# A minibinder against a cyclic nucleotide-binding domain-containing protein

The surface that the binder covers is mostly helical, with adjoining strands and loops, and it mixes nonpolar side chains with polar and basic ones. It belongs to a cyclic nucleotide-binding domain-containing protein from Alphaproteobacteria. The binder is a 63-residue minibinder with three helices and a loop joining the second to the third.

Target sequence: MESELVKVSQELQGLFLQLGVPRSFPKRHTLLHAGDVSQHAYFVETGCIRLWHNHGGTDVSVKFFLPGELCASLQSMHNEEPSKYELETITPCVVRILKRSELEREAEASPGLRAYFASIMVHCLVDYQDLFVDRIAKTPEDRYRALIEEDPAVLDMVPLHFIASYLGVTPVSLSRIRRKTHLS

Starting binder sequence: WEEIIRIVKQLIKPSEEAIKKFKESGGKYVKDNPDYILTYDELVEDHEDFISFLKSPLKTKEQ

Backbone model:
């Protein structure tokens, strides 16, 4: 299972390197506005992108995409519907861009790539489920501890105010949580 | 695509149970926690939007 995923991950990288359009974006550039239908997927080469939405004036970060990851609004891309979410660079980024139609054609031609996309989709949906459940069932302190244990690269690459947005707290509250967690 | 729909169906029930428990508790984890900046209504809305997203492949397939 894992070695097949590594091979397909390398195939995905190769696809984006051969067919993807390279682009550089500055920090805080919007790749997808809420209300637009997603037409592209992004392979992150450097930097970090976040999926987020404005909820009643509150910035809510849902997911971060790190180098080596495929970045898209799954909701909009899968259903061809206006996106609830925005994609925004939170650092300067270099990405490779492919059209949705090109990704679909390649997935139809390659059973291995199709299985890999399905695996990515499942992982993303489970991550979204965990995020939304945990926001209503766990304290932000517990969620921060889980982030340290399970996704330490996010803490290294993502500015703390976006981490606070992800946890649903103010930056001041995050500072208090971090002090408690690290004072063991 | 059919595999994704089947897996998405497996995620709907746990998500619905979580929001049911949240509503039954009256939002205890949020109301009693001064660290949160999202309101009860905002958390409910976001969670219900996610459930709707999980269900939308089913709607698209029927259309």
């Amino acid at each position: 299972m894992e070695s097949e995923l590594v091979k397909v991950s390398q195939e995905l990288q190769g696809l984006f390197l051969q067919l993807g359009v390279p682009r550089s974006f500055p920090k805080r550039h919007t790749l997808l506005h809420a209300g637009d239908v997603s037409q592209h997927a992004y392979f992150v080469e450097t930097g970090c992108i976040r999926l987020w939405h404005n909820h009643g004036g509150t910035d809510v970060s849902v997911k971060f995409f790190l180098p080596g990851e495929l970045c898209a609004s799954l909701q909009s891309m899968h259903n061809e519907e206006p996106s609830k979410y925005e994609l925004e660079t939170i650092t300067p980024c270099v990405v490779r861009i492919l059209k949705r139609s090109e990704l679909e054609r390649e997935a139809e031609a390659s059973p291995g790539l199709r299985a890999y996309f399905a695996s990515i989709m499942v992982h993303c949906l489970v991550d979204y489920q965990d995020l939304f459940v945990d926001r209503i069932a766990k304290t932000p302190e517990d969620r921060y501890r889980a982030l340290i244990e399970e996704d330490p690269a996010v803490l290294d690459m993502v500015p703390l105010h976006f981490i606070a947005s992800y946890l649903g707290v103010t930056p001041v509250s995050l500072s208090r949580i971090r002090r408690k967690t690290h004072l063991s | 695509w059919e595999e994704i729909i089947r897996i998405v169906k497996q995620l709907i029930k746990p998500s619905e149970e979580a929001i049911k428990k949240f509503k039954e508790s009256g939002g205890k984890y949020v109301k009693d926690n001064p660290d949160y900046i999202l309101t009860y209504d905002e958390l409910v809305e976001d969670h219900e939007d996610f459930i709707s997203f999980l269900k939308s492949p089913l709607k698209t397939k029927e259309q």

All structures here are computed, and each statement about binding is a prediction drawn from the modeled interface, not a measurement. Each step makes one mutation in the running best, initially the starting binder, and is compared with it.

## The binder's loop and third helix

Step 1 is D35N, in the loop, where D35 packs against and hydrogen bonds to target S173 and forms a salt bridge with target R176. Following D35N, the binder is predicted to bind about as strongly as before. N35 still rests against S173 but loses both polar interactions, while binder N33 gains contact with target P140 and binder L38 leaves target V60. The charge pair probably adds little net benefit, and D35 stays.

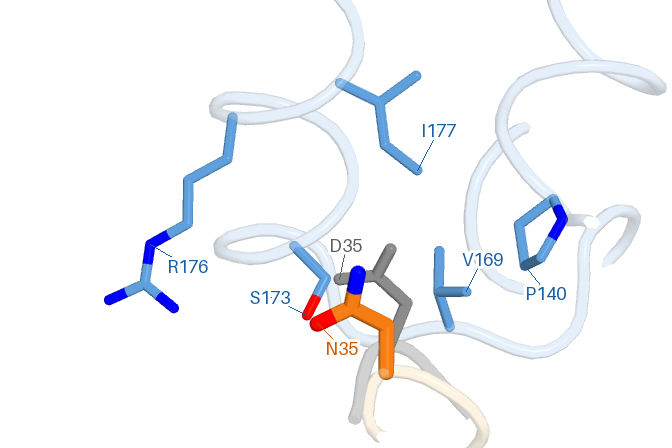
D35N, with the old side chain in gray, the new one in orange, and target P140, V169, S173, R176 and I177 in blue. Here and below, any dashes link polar atoms that lie close in one sampled model; only those that persist from model to model count as bonds in the text.

Step 2, P57E, replaces a third-helix proline that lies against target H78. Given P57E, the model would expect diminished binding. The variant cannot be placed reliably on the target, so its contacts are unknown. One possibility is that a carboxylate, which is costly to strip of water, suits this site less well than a ring does. The mutation is dropped.

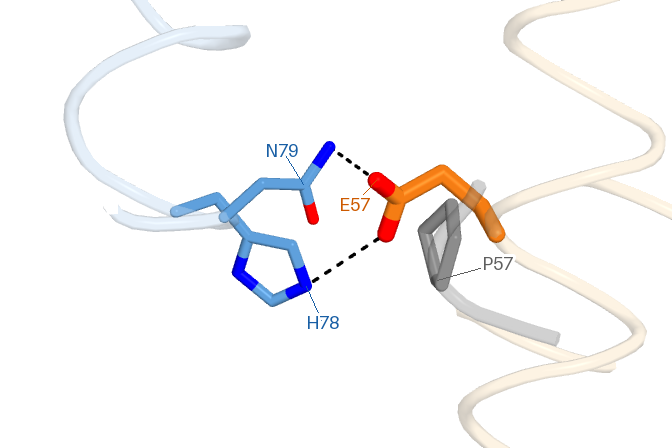
P57E, shown with target H78 and N79.

Step 3 is L43D, at a third-helix leucine that packs against target R135. Swapped into the running best, L43D impairs predicted binding, and no dependable arrangement of the complex emerges. Although aspartate could in principle pair with arginine, the result suggests that this position needs nonpolar bulk; aspartate is also a poorer helix former. L43 is retained.

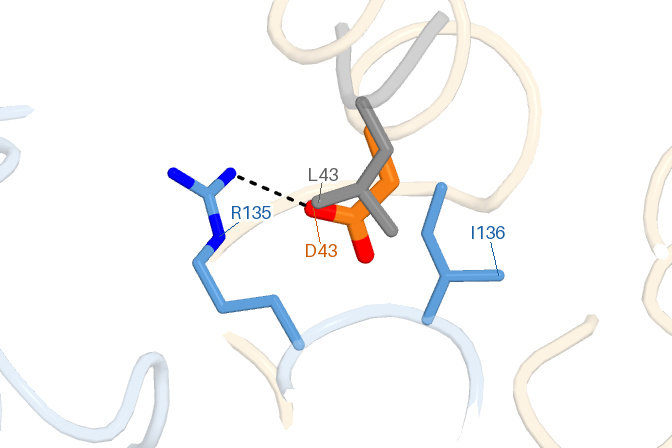
L43D, shown with target R135 and I136.

Step 4, E42R, reverses the charge of a third-helix residue resting on target H55. Under E42R, the modeled interface becomes neither clearly stronger nor weaker. R42 also rests on H55, and small gains and losses occur around the binder's loop. A long side chain of either charge apparently serves for this contact. The running best keeps E42.

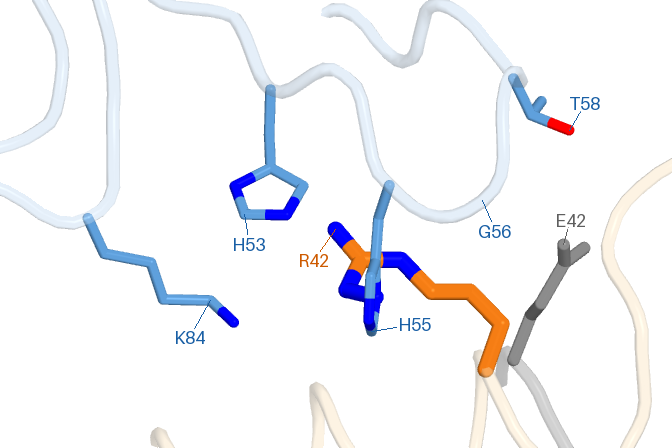
E42R, shown with target H53, H55, G56, T58 and K84.

Step 5 is D46S. In the third helix, D46 hydrogen bonds to target H53 and H55, packs against H55 and F132, and forms salt bridges with K84 and R135. The mutation tends to leave predicted binding alone. S46 only grazes target F132 and R135, while binder Y36 and L43 gain contacts with target G168 and I136, respectively. The polar network may do little more than repay the cost of desolvating the aspartate. D46 stays.

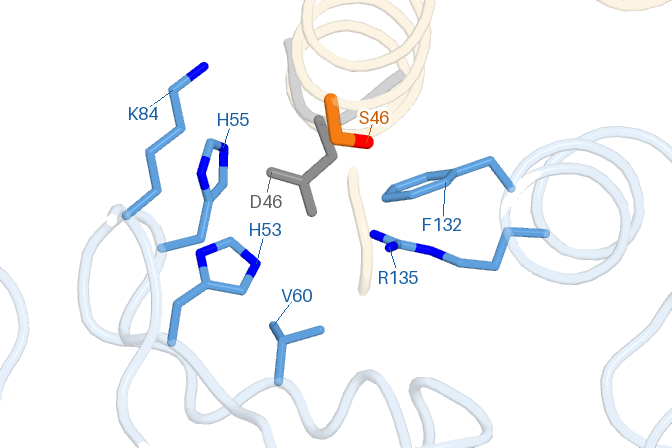
D46S, shown with target H53, H55, V60, K84, F132 and R135.

## Positions across the three binder helices

Step 6, Y29I, changes a second-helix tyrosine that contacts target A137. Following Y29I, the binder is predicted to bind more strongly. I29 lies along target I136, A137, K138 and T139, and binder L43 now also reaches I136. The compact, branched side chain seems to fit better than the long phenol where this target helix turns into a loop. Y29I is carried forward.

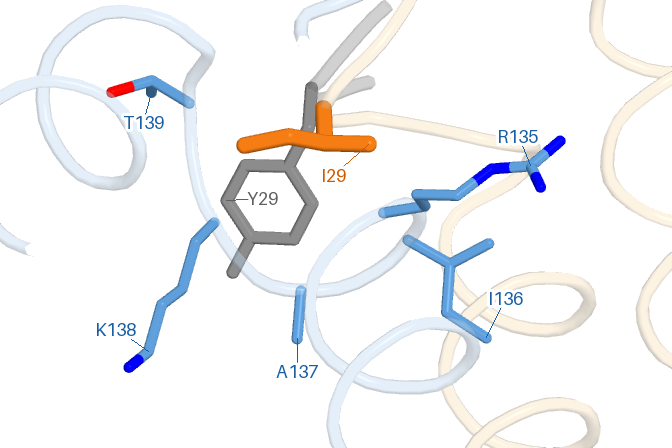
Y29I, shown with target R135, I136, A137, K138 and T139.

Step 7 is F50P, in the middle of the third helix, where F50 packs against target Y128, Q129 and F132. Given F50P, the model would expect greatly diminished binding. No trustworthy bound structure is obtained. Proline removes the aromatic surface and lacks the amide hydrogen needed for a helical hydrogen bond, so lost packing and a distorted helix may both contribute. F50 is retained.

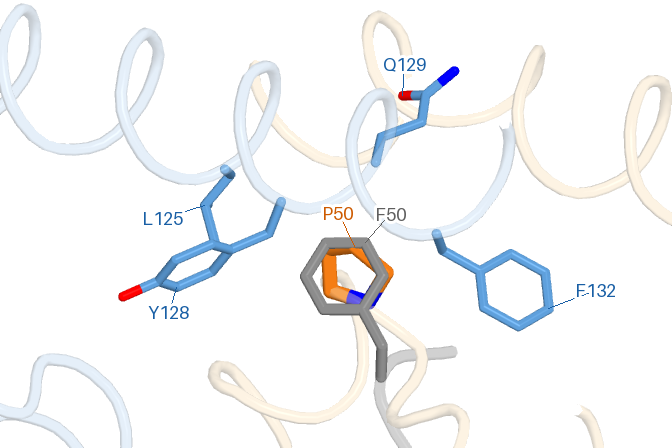
F50P, shown with target L125, Y128, Q129 and F132.

Step 8, P14N, replaces a first-helix proline that only brushes target Q129. Swapped into the running best, P14N boosts predicted binding. N14 is just as marginal a partner for Q129, while binder I4 loses contact with target A118 and M121, and binder E42 loses a backbone hydrogen bond to target H55. These contacts do not explain the gain, which might instead reflect a less constrained first helix. P14N is carried forward.

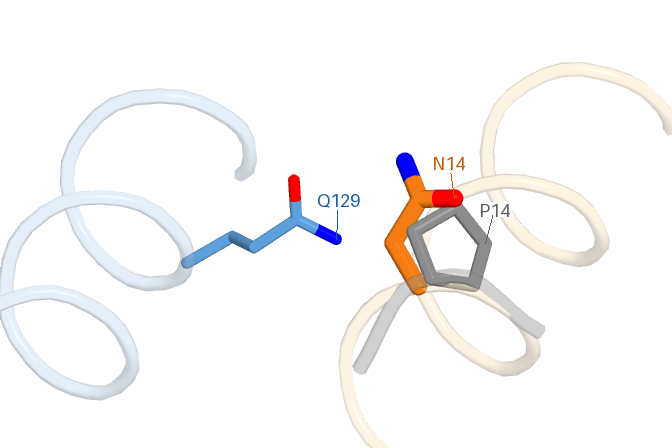
P14N, shown with target Q129.

Step 9 is P57Y. In the running best, P57 makes only glancing contact with target H78. Under P57Y, the interface is predicted to become stronger. Y57 packs against target H78, M121 and L125, binder F53 gains contact with H78, and the backbone bond from binder E42 to target H55 returns. The aromatic ring plausibly covers a largely nonpolar patch that proline is too small to span and glutamate too polar to suit. P57Y joins the running best.

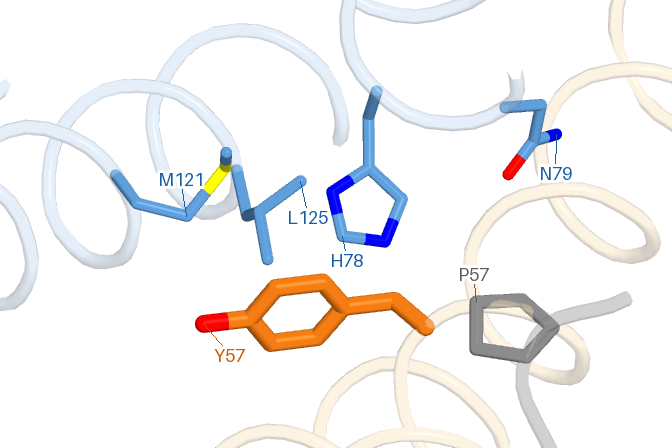
P57Y, shown with target H78, N79, M121 and L125.

## Around target H55, H78 and I136

Step 10, E45K, reverses a third-helix charge at the fringe of target H55 and K84. In the model, this mutation tends to leave binding alone. K45 touches the same pair just as lightly. Elsewhere, binder I19 gains contact with target I136, binder W1 leaves target A118, and binder D35 loses its hydrogen bond to target S173. Position 45 is probably too exposed for its charge to matter much, and E45 stays.

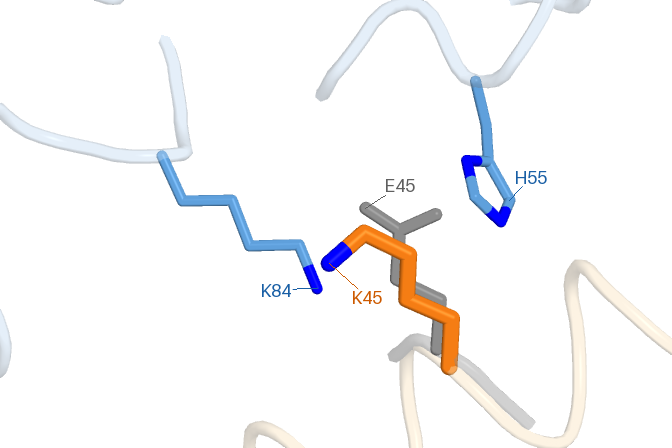
E45K, shown with target H55 and K84.

Step 11 is T60Y, near the end of the third helix, where T60 skims target H78. Following T60Y, the binder is expected to bind about as strongly as before. Y60 does pack against H78, but binder F53 and Y57 already contact that histidine, so another ring may bury little more of it. The mutation is not kept.

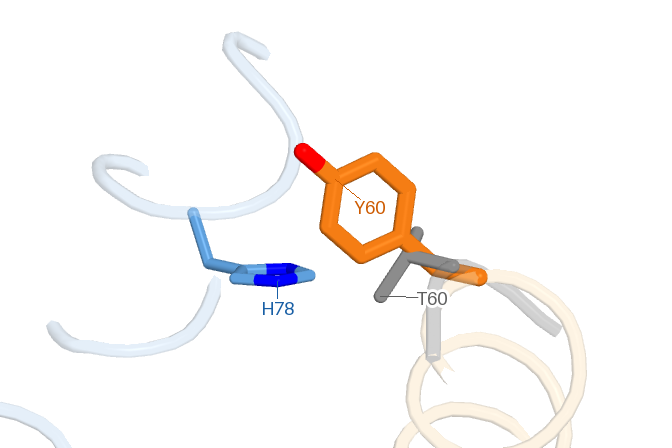
T60Y, shown with target H78.

Step 12, F22W, enlarges a first-helix ring that sits against target I136. Given F22W, the model would expect sharply diminished binding. W22 still contacts I136, and binder E45 gains a hydrogen bond to target H55. However, binder H47 loses its bond to the backbone of target F132, binder E42 its backbone bond to H55, and binder W1 its contact with target A118. The larger indole may crowd the site and shift the binder's helices. F22 is retained.

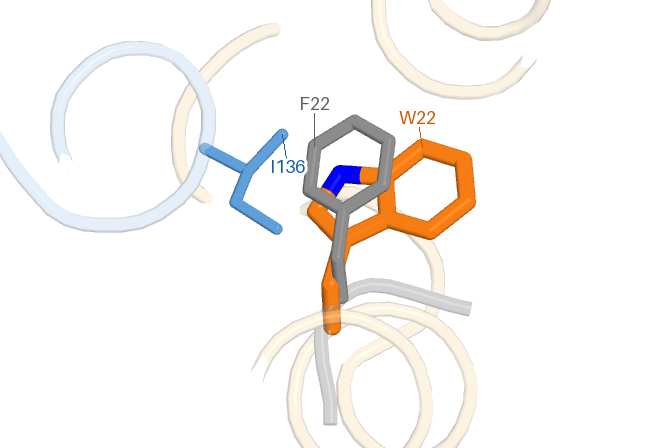
F22W, shown with target I136.

Step 13 is E45H, again at the glutamate that lightly touches target H55 and K84. Swapped into the running best, E45H does not appreciably alter predicted binding. H45 grazes only H55, and binder I19 gains contact with target I136. Glutamate, lysine and histidine fare alike here, consistent with a peripheral position. E45 stays.

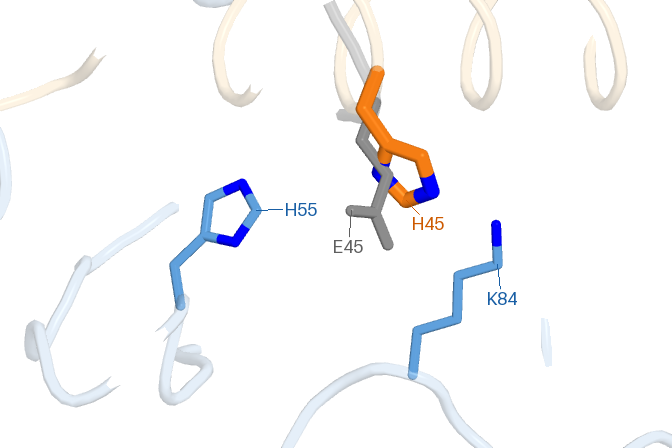
E45H, shown with target H55 and K84.

## The target helix bearing L125 and the binder's ends

Step 14, L54M, changes a third-helix leucine packed against target L125. Under L54M, the computed interface becomes neither noticeably stronger nor weaker. M54 meets L125 more loosely, binder H47 leaves target I136, and binder E42 loses its backbone bond to target H55. A nonpolar side chain of similar size appears adequate despite these losses. The running best keeps L54.

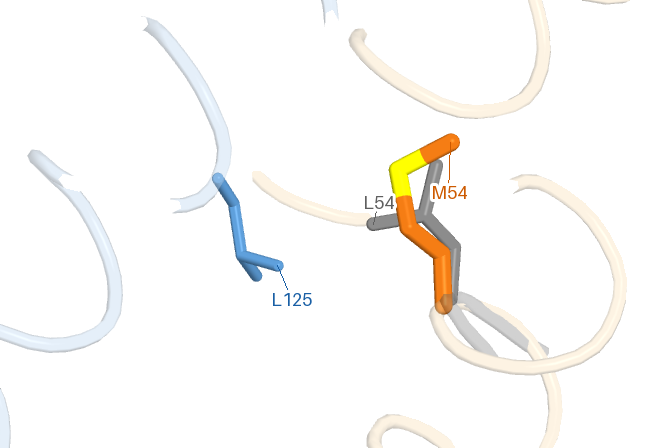
L54M, shown with target L125.

Step 15 is I4P, near the start of the first helix, where I4 now rests on target V122. This mutation tends to improve predicted binding. P4 scarcely reaches V122, and binder I19 gains contact with target I136. That contact also appears with E45K and E45H without benefit, so the contacts leave the gain unexplained. Proline is often well tolerated in a helix's first turn and may help set its starting geometry. I4P is carried forward.

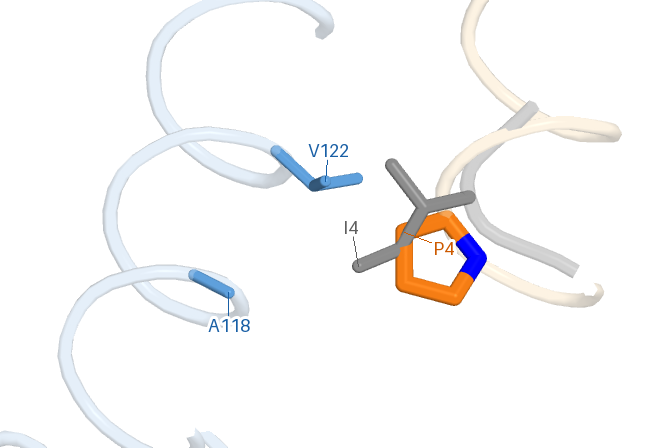
I4P, shown with target A118 and V122.

Step 16, K61L, alters a lysine at the end of the third helix that has no persistent contact with the target. Following K61L, the binder is predicted to bind about as strongly as before. L61 finds no lasting partner either, and binder H47 loses its bond to the backbone of target F132. Added nonpolar surface presumably offers little with nothing to pack against. K61 stays.

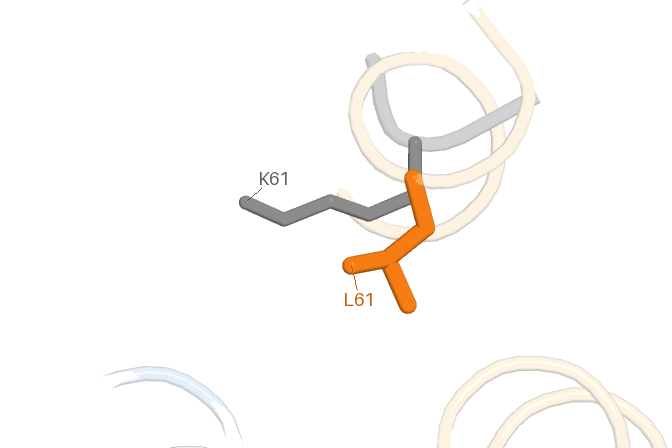
K61L, with no target residue close enough to be drawn.

Step 17 is L11F. In the first helix, L11 packs against target L125, V126 and Q129, and its backbone hydrogen bonds to Q129. Given L11F, the model would expect diminished binding. F11 keeps the same packing partners but loses the hydrogen bond, suggesting that the rigid, larger ring holds the backbone away from Q129. L11 is retained.

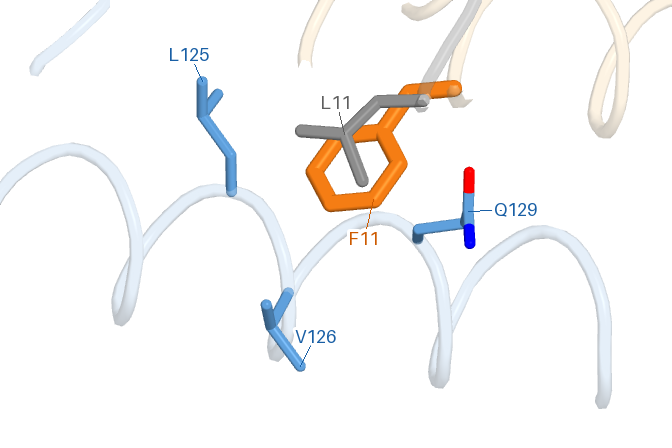
L11F, shown with target L125, V126 and Q129.

## The whole interface

The best design overall is I4P+P14N+Y29I+P57Y. It is predicted to bind far better than the starting binder, and its interface is modeled with confidence.

Final binder sequence: WEEPIRIVKQLIKNSEEAIKKFKESGGKIVKDNPDYILTYDELVEDHEDFISFLKSYLKTKEQ

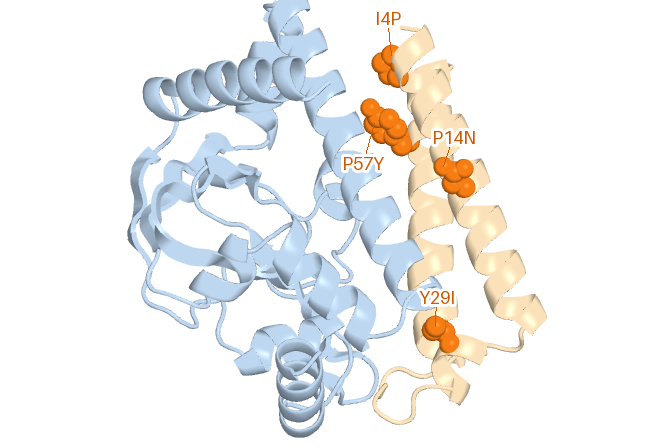
The final complex, with the target in pale blue, the binder in pale orange, and the side chains changed by I4P+P14N+Y29I+P57Y as orange spheres.

The predictions favor closely fitted, mostly nonpolar packing along the target from M121 to T139. On the binder, this means leucine at 11 against target L125, V126 and Q129, phenylalanine at 22 against I136, leucine at 43 against R135 and I136, and phenylalanine at 50 against Y128, Q129 and F132. They also favor a branched aliphatic residue at binder position 29 and an aromatic ring at 57 that spans target H78, M121 and L125. Proline at 4 and asparagine at 14 are preferred, possibly for their effects on the binder's backbone.

The polar binder positions 35, 42, 45 and 46 tolerate the replacements tried, even where salt bridges are lost. Methionine at 54, tyrosine at 60 and leucine at 61 likewise bring no predicted gain. What the predictions disfavor is an acidic side chain at 43 or 57, proline in place of the mid-helix ring at 50, and extra bulk at 11 or 22, where the existing side chains appear to fill the available space.